# Refining a minibinder against the pentatricopeptide repeat protein At3g56030

The target is At3g56030, a mitochondrial pentatricopeptide repeat-containing protein from Arabidopsis thaliana. The site is a largely helical surface, with a nonpolar center bordered by arginines, glutamates and a loop.

Target sequence: STVNPNPTASPGRRTCVEFDNLIFKAGSSGDFEAVRRLLNSRVVNACFNTTATFKFLTNTDSYSSSLEDLRRILPQTDAGYTRKHSYETLIARLCKLGRIDDALVLINDMAIGEFGLSTCVFHPILNTLTKKNRIEEAWRVVELMRSHAIPVDVTSYNYFLTSHCYDGDVAEASRVLRKMEEEEEGVMSPDTRTYDALVLGACKSGRVEAAMAILRRMEEEGLSVLYATHAHVIGEMVESGYYALSVEFVMAYAGKDKRLDEENLGSLASKLIKRKRFKEAKMVLKEMSVRGLRMGDALREFHEKNVLQS

Starting binder sequence: SPEEVEHLLKQALRRIEKLMEELEQLSKNLGDENLQEAAEDLYLALWFIYFALLRVRKGDTEKALELIDLAMKILEEAAKELQEAQDKTGNEDLSQAADRLKQAAQELRKAISQLREQLS

Structure prediction before any mutation:
């Protein structure tokens, strides 16, 4: 049968989902001329690159052949910013596949071609390398950035800080901070991710007071504190046996963000119950009830049995 | 002046960085737990001195003072840990390390004095 299951679909106009599907099919079948045409035609319909655009590229076959075909057709697709974005999207896809050397080949293509390089094109490479603990390779990429006069930004440094602080390596984190300080003119300003990494590092080194001081600095800068950052501090306080302090901590932050309050108090109550700190857990659950905060089933059951009935 | 405070904080950062290198080497050679604790304290002091430097560059004198005070408290703890290691081992290189820590603390004290004059 040759019946098209969707013959009445949008005559003459394609949706962005339809373009993504067509690009996937063409790329998976090796029809890169069709990929080129689809990439060019989707722009007329205001459809641009997504994380799906190059998903047909995988590690399951002769993928170097597919990359070579893509490298041949990309200069023939789109123009200006859109074409630059296609290279950036492909670099990100290659990094997700773990193909760092191939991503660097595309960096070179961009550097030789009509495009300028920018810091953001290096971000997925640095992120992948630092997450895989390939720190020396990541620093070599930073040297490559400098050789092209590409500024190293706070996001680039944050990948290193997060990796080192996750490992509890405050010495290496400190060396990264020194490099950030040495950047000219003090353009480098710590952001939420910078402070989040340092809170984690302080917590991993068992220095709760330092972690709290960093949190206070985040607030003074007007930065939004990530839920994960609070979780690091709460977890460390409970792990270190600072149960009363942990209750004080969550109460000090309560009242400003209901979702944050639910996460902080709920998480703390659960950890206190697990540690058999029932007095402290009851205090937290009572406060959750007074503030009208949602409890998970386990916490609600504990609250009803142990707080409301006593 | 703001420029003098910035100079003092940068000097303190450099001295702490060199001290950290010295303590890492000594910790490997001596295996002393107090030296390990002192090195970790110095890394944290470095973080707060860096934050203070950022505030000085923004002209935020009051916040810079708070951060320098915190760094001083951490350096005081590091000094105690270093003294304990020196008492235990008698190592003369630890005396040099103690002198570098004292110099960094003096630079921070001068920065505090300068910043307090700015608030007057």
């Amino acid at each position: 049968s040759t019946v098209n299951p969707n013959p009445t679909a949008s005559p003459g106009r394609r949706t962005c989902v339809e373009f993504d599907n067509l690009i996937f099919k063409a790329g998976s079948s090796g029809d890169f001329e069709a990929v080129r045409r689809l990439l060019n035609s989707r722009v007329v319909n205001a459809c641009f690159n997504t994380t799906a655009t190059f998903k047909f590229l995988t590690n399951t076959d002769s993928y170097s052949s597919s990359l070579e075909d893509l490298r041949r057709i990309l200069p023939q697709t789109d123009a200006g910013y859109t074409r630059k974005h296609s290279y950036e999207t492909l670099i990100a896809r290659l990094c997700k596949l773990g193909r760092i050397d191939d991503a660097l080949v595309l960096i070179n293509d961009m550097a030789i071609g009509e495009f300028g390089l920018s810091t953001c094109v290096f971000h997925p490479i640095l992120n992948t390398l630092t997450k895989k603990n390939r720190i020396e390779e990541a620093w070599r990429v930073v040297e490559l950035m400098r050789s092209h006069a590409i500024p190293v930004d706070v996001t680039s440094y944050n990948y290193f800080l997060t990796s080192h602080c996750y490992d509890g390596d405050v010495a290496e984190a400190s060396r990264v901070l020194r490099k950030m300080e040495e950047e000219e003119e003090g353009v480098m300003s710590p952001d939420t991710r910078t402070y989040d990494a340092l809170v984690l590092g302080a917590c991993k080194s068992g220095r709760v007071e330092a972690a709290m001081a960093i949190l206070r600095r985040m607030e003074e800068e007007g930065l939004s504190v990530l839920y994960a950052t609070h979780a690091h501090v709460i977890g460390e306080m409970v792990e270190s046996g600072y149960y009363a302090l942990s209750v004080e901590f969550v109460m000090a932050y309560a009242g400003k963000d209901k979702r944050l309050d639910e996460e902080n108090l709920g998480s703390l109550a659960s950890k206190l119950i697990k540690r058999k700190r029932f007095k402290e857990a009851k205090m937290v659950l009572k406060e959750m009830s007074v503030r009208g905060l949602r409890m998970g089933d386990a916490l609600r059951e504990f609250h009803e049995k142990n707080v409301l009935q006593s | 002046s703001p420029e003098e405070v910035e100079h003092l904080l940068k000097q303190a950062l450099r001295r702490i960085e060199k001290l950290m290198e010295e303590l890492e080497q000594l910790s490997k050679n001596l295996g002393d737990e107090n030296l390990q604790e002192a090195a970790e304290d110095l890394y944290l002091a470095l973080w707060f001195i860096y934050f203070a430097l950022l505030r000085v560059r923004k002209g935020d004198t009051e916040k810079a003072l708070e951060l320098i005070d915190l760094a001083m408290k951490i350096l005081e703890e590091a000094a105690k840990e270093l003294q304990e290691a020196q008492d235990k081992t008698g190592n003369e290189d630890l005396s040099q390390a103690a002198d570098r820590l004292k110099q960094a603390a003096q630079e921070l004290r001068k920065a505090i004095s300068q910043l307090r004059e700015q608030l007057s």

All structures and binding effects described here are computed, and none has been measured. The binder has 120 residues, so every residue numbered above 120 below belongs to the target, and all others named belong to the binder. Its helix 2 lies across the site, flanked by helices 1 and 3. Each mutant is made from the running best and compared with it.

## The nonpolar face of helix 2

The first mutant combines L46F and F48W. In the starting design, L46 rests against target R178, and F48 covers A210, A213 and I214. Predicted affinity falls sharply, and the binder can no longer be placed reliably on the target. Both replacements add bulk, so crowding is a plausible cause, but their effects cannot be separated.

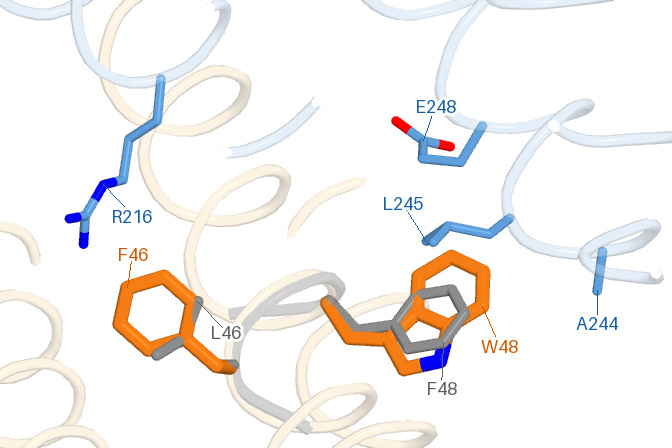
L46F and F48W near target R216, A244, L245 and E248, with the old binder overlaid on the new pose (old side chains gray, new ones orange, target residues blue). Throughout, dashed lines are the polar contacts of just the one model drawn; only those that persist from model to model count as bonds in the text.

Y43M replaces a ring that lies against target V170 and A171. This mutant comes out behind in the prediction. The binder adopts a different pose, in which M43 meets Y242. The flat tyrosine probably helps position helix 2 in a way that a flexible methionine does not.

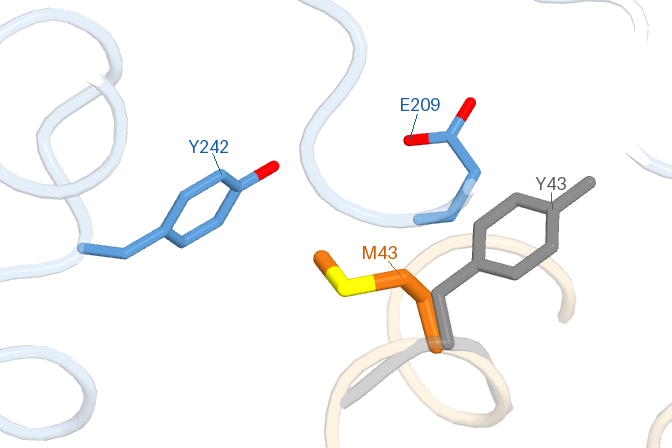
Y43M with target E209 and Y242, the old binder overlaid on the new pose.

Next come L44M and L54R. L44 touches target R207 and A210, while L54 sits against P190 in the loop. The pair is predicted to be deleterious, leaving the starting design as the running best. M44 additionally reaches V170 and A202, and R54 contacts S189 and hydrogen bonds to the G186 backbone. Helix 1, however, loses contacts, including the salt bridge from E24 to R175, and these losses may outweigh the gains.

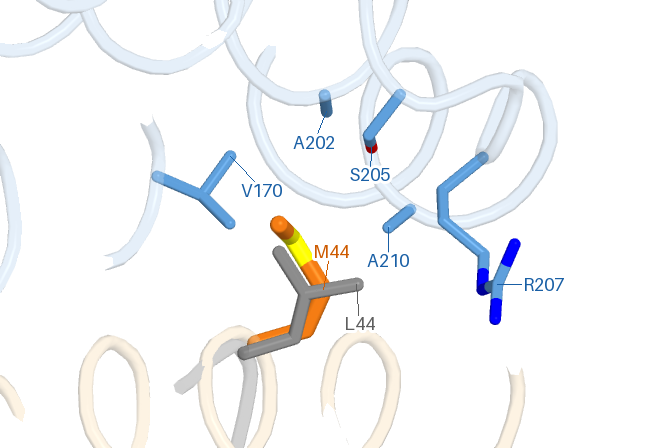
L44M among target V170, A202, S205, R207 and A210.

The following mutant carries E6K, L44M, L46F and I74Y. The two leucines make the contacts already described, whereas E6 in helix 1 and I74 in helix 3 have no lasting partner on the target. It is a better predicted binder and becomes the running best. M44 adds A202 to its neighbors, F46 spans S174 and R178, and Y74 hydrogen bonds to the backbone of A210. K6 remains unengaged, but salt bridges appear from E66 to R217 and from K73 to E209. Fuller packing and a more involved helix 3 probably help, although no single replacement can take the credit.

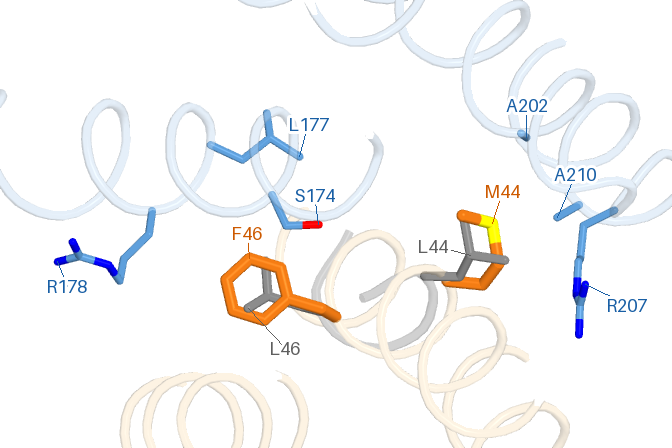
L44M and L46F with target S174, L177, R178, A202, R207 and A210.

K6E and M44L then restore two original residues, alongside E81K in helix 3. Beforehand, K6 has no stable contact, M44 touches A202, R207 and A210, and E81 only grazes R207. The calculation strongly disfavors this mutant. L44 keeps the methionine's neighbors, but K81 brings a positive charge near R207, and the salt bridges from E37 to R207 and from E24 to R175 disappear. Disturbed charge pairing may contribute, though the contacts do not clearly explain so large a drop.

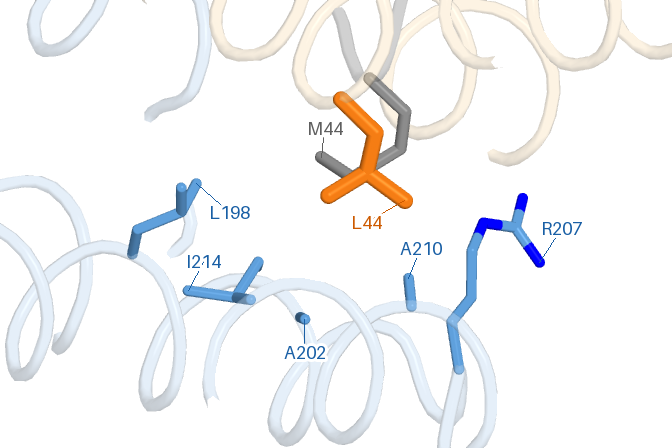
M44L beside target L198, A202, R207, A210 and I214.

## The target loop and the surface around A210

L54R now appears alone, replacing the leucine that touches target P190. It comes out far behind in the prediction. Yet R54 retains that contact and hydrogen bonds to S189 and the backbones of G186 and M188, so its own contacts do not explain the result. Farther away, E37 loses its salt bridge to R207 and Y43 leaves A171, suggesting that in this background the arginine alters how the binder sits.

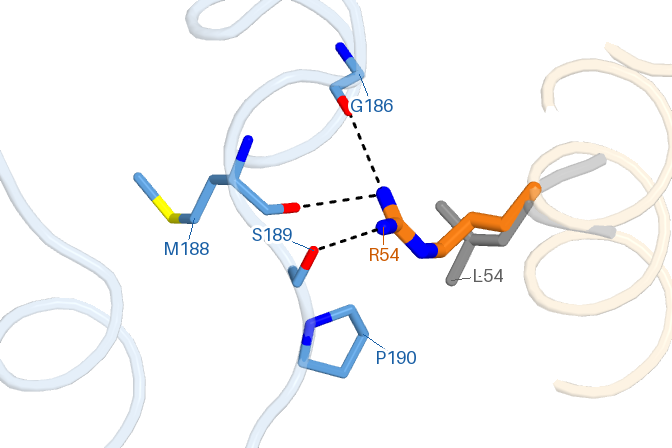
L54R beside target G186, M188, S189 and P190.

L70F and E81K both lie in helix 3, where L70 makes glancing contact with A213 and R217, as E81 does with R207. Predicted affinity rises slightly, and both replacements are carried forward. F70 lies against E209, A210 and A213, while K6 and R57 gain salt bridges to E185. These additions may just offset the cost of placing K81 near the like-charged R207.

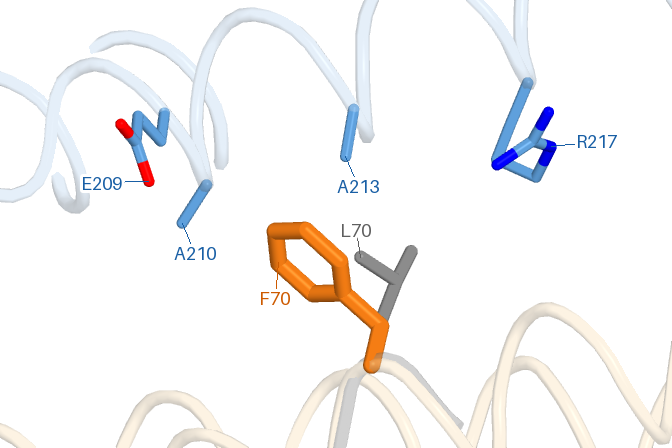
L70F with target E209, A210, A213 and R217.

D41W, Y43W and F48W put three tryptophans into helix 2. D41 forms a salt bridge with R207, Y43 covers V170 and A171, and F48 rests on A210, A213 and I214. The result is a much poorer predicted binder. W43 spreads over C165, V170, A173, S174 and L177, and W48 trades A210 for R217. W41 touches R207 but cannot balance its charge. The lost ion pair and the added bulk are both plausible causes, and a broader contact surface need not mean a better fit.

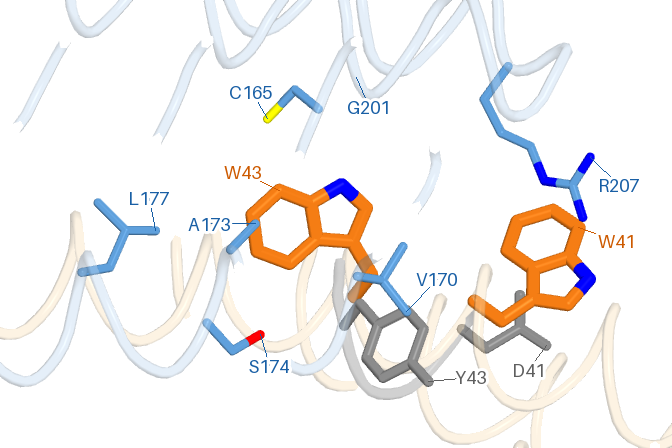
Y43W and D41W with target C165, V170, A173, S174, L177, G201 and R207.

Another mutant combines K6E, M20A, L54R and F70L. In the running best, K6 pairs with E185, M20 in helix 1 brushes S174, L54 touches P190, and F70 covers E209, A210 and A213. The combination is predicted to be beneficial and becomes the running best. E6 and A20 make no lasting contact, and L70 only a faint one. R54 again hydrogen bonds to G186, M188 and S189, while E21 gains a salt bridge to R175 and Y43 reaches S174.

Arginine can donate hydrogen bonds to a loop's exposed backbone carbonyls, but the same bonds accompany a large predicted loss when L54R is made alone. Its effect therefore seems to depend on the surrounding sequence. The smaller A20 may let the binder settle differently, although that replacement is not isolated here.

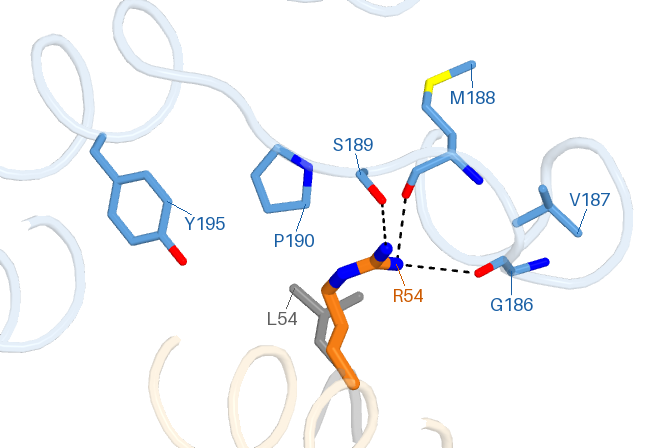
L54R with target G186, V187, M188, S189, P190 and Y195.

L13M, R54L and L70F follow. L13 in helix 1 now has no regular partner, R54 holds the loop, and L70 skims A213 and R217. The set is predicted to be roughly neutral and is not kept. M13 grazes E181, L54 retains only P190, and F70 returns to E209, A210 and A213. Gains and losses may cancel, or these positions may matter little in this background.

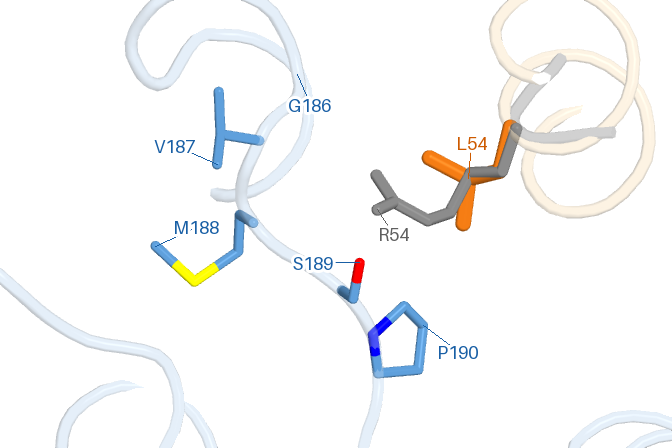
R54L beside target G186, V187, M188, S189 and P190.

## The acidic edge and the aromatic center

L13M is next paired with R55Y. L13 is unengaged, whereas R55 in helix 2 forms salt bridges with target E220 and E221. Predicted affinity stays about level, and the running best stands. M13 finds no stable partner, while Y55 rests against E221 and hydrogen bonds to it, perhaps compensating for the lost ion pairs. R54 also exchanges some loop contacts for a salt bridge with E181.

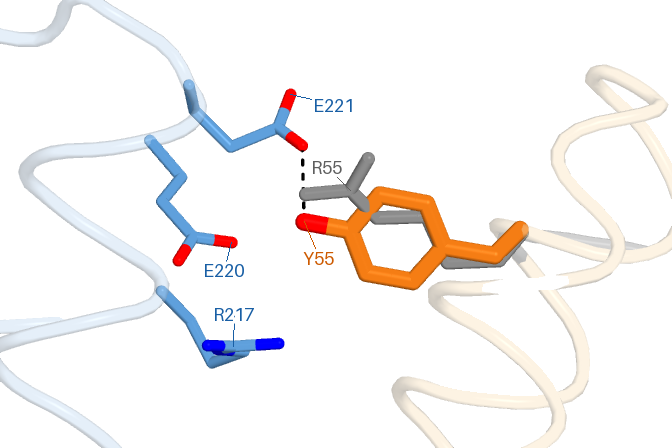
R55Y near target R217, E220 and E221.

F48W and K63Y alter the ring over A210, A213 and I214 and a helix 3 lysine that leans on E220. This mutant is disfavored by the calculation. W48 keeps the same neighbors, but M44 loses A202 and A210, and Y63 scarcely reaches R217 and E220. The larger ring may disturb nearby packing, and removing a positive charge beside E220 could also carry a cost.

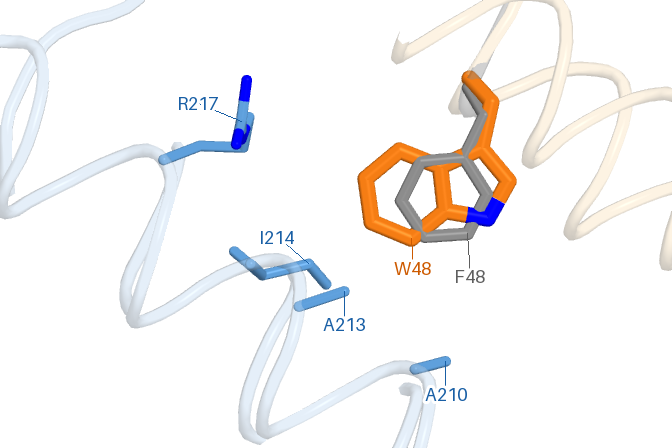
F48W with target A210, A213, I214 and R217.

W47M and F51W change the middle of helix 2. W47 nestles among target V170, L177, L198, G201, A202 and I214 and hydrogen bonds to S174, while F51 touches Y195, L198 and I214. Predicted affinity falls steeply, and no dependable binding arrangement emerges. Methionine lacks both the broad ring and the hydrogen bond donor of tryptophan, and W51 may be too large for its space. Either change could be responsible.

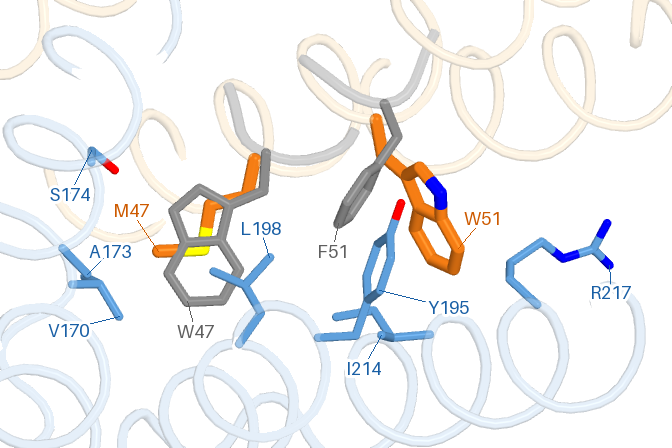
W47M and F51W with target V170, A173, S174, Y195, L198, I214 and R217.

In the mutant carrying L13M, R55L and A104V, only R55 starts with steady target contacts, its salt bridges to E220 and E221. The prediction is essentially unchanged, so the replacements are not retained. L55 settles against R217, M13 brushes E181, and V104 in helix 4 stays out of the interface. As with R55Y, the charge at position 55 appears dispensable.

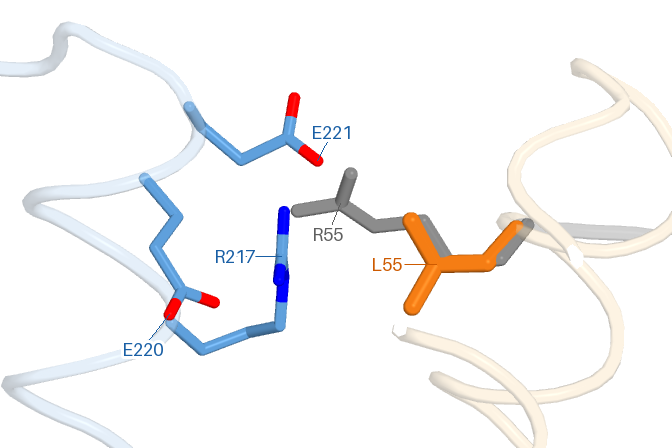
R55L near target R217, E220 and E221.

## The interface as a whole

The best design overall comes from the K6E, M20A, L54R and F70L mutant. It differs from the start by M20A, L44M, L46F, L54R, I74Y and E81K, and is a far better predicted binder, with a confidently modelled interface.

Final binder sequence: SPEEVEHLLKQALRRIEKLAEELEQLSKNLGDENLQEAAEDLYMAFWFIYFALRRVRKGDTEKALELIDLAMKYLEEAAKKLQEAQDKTGNEDLSQAADRLKQAAQELRKAISQLREQLS

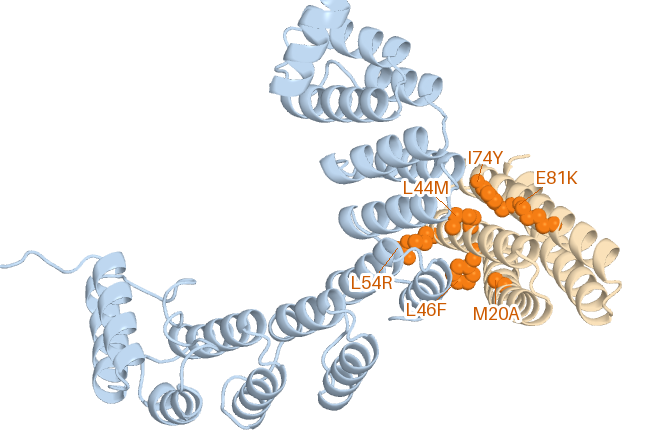
The final complex, with the target pale blue, the binder pale orange and the side chains that differ from the start as orange spheres.

The predictions favor a helix that presents well-fitted aromatic rings to the target's nonpolar center. Binder W47 combines broad packing with a hydrogen bond to S174, supported by Y43, F48, Y50 and F51. Flexible M44 and aromatic F46 and Y74, favored as a group, extend this surface. Around it, complementary charges meet: binder E17 and E21 pair with R178 and R175, and E37, E40 and D41 surround R207. Binder R57, K58 and K73 face E181, E221 and E209, respectively.

Position 55 tolerates arginine, tyrosine or leucine, while the value of arginine at 54 depends on context. The calculations argue against methionine at 43 and against resizing the central rings. Every mutant containing F48W comes out behind in the prediction, as does W47M with F51W, although none of these three replacements is tested alone.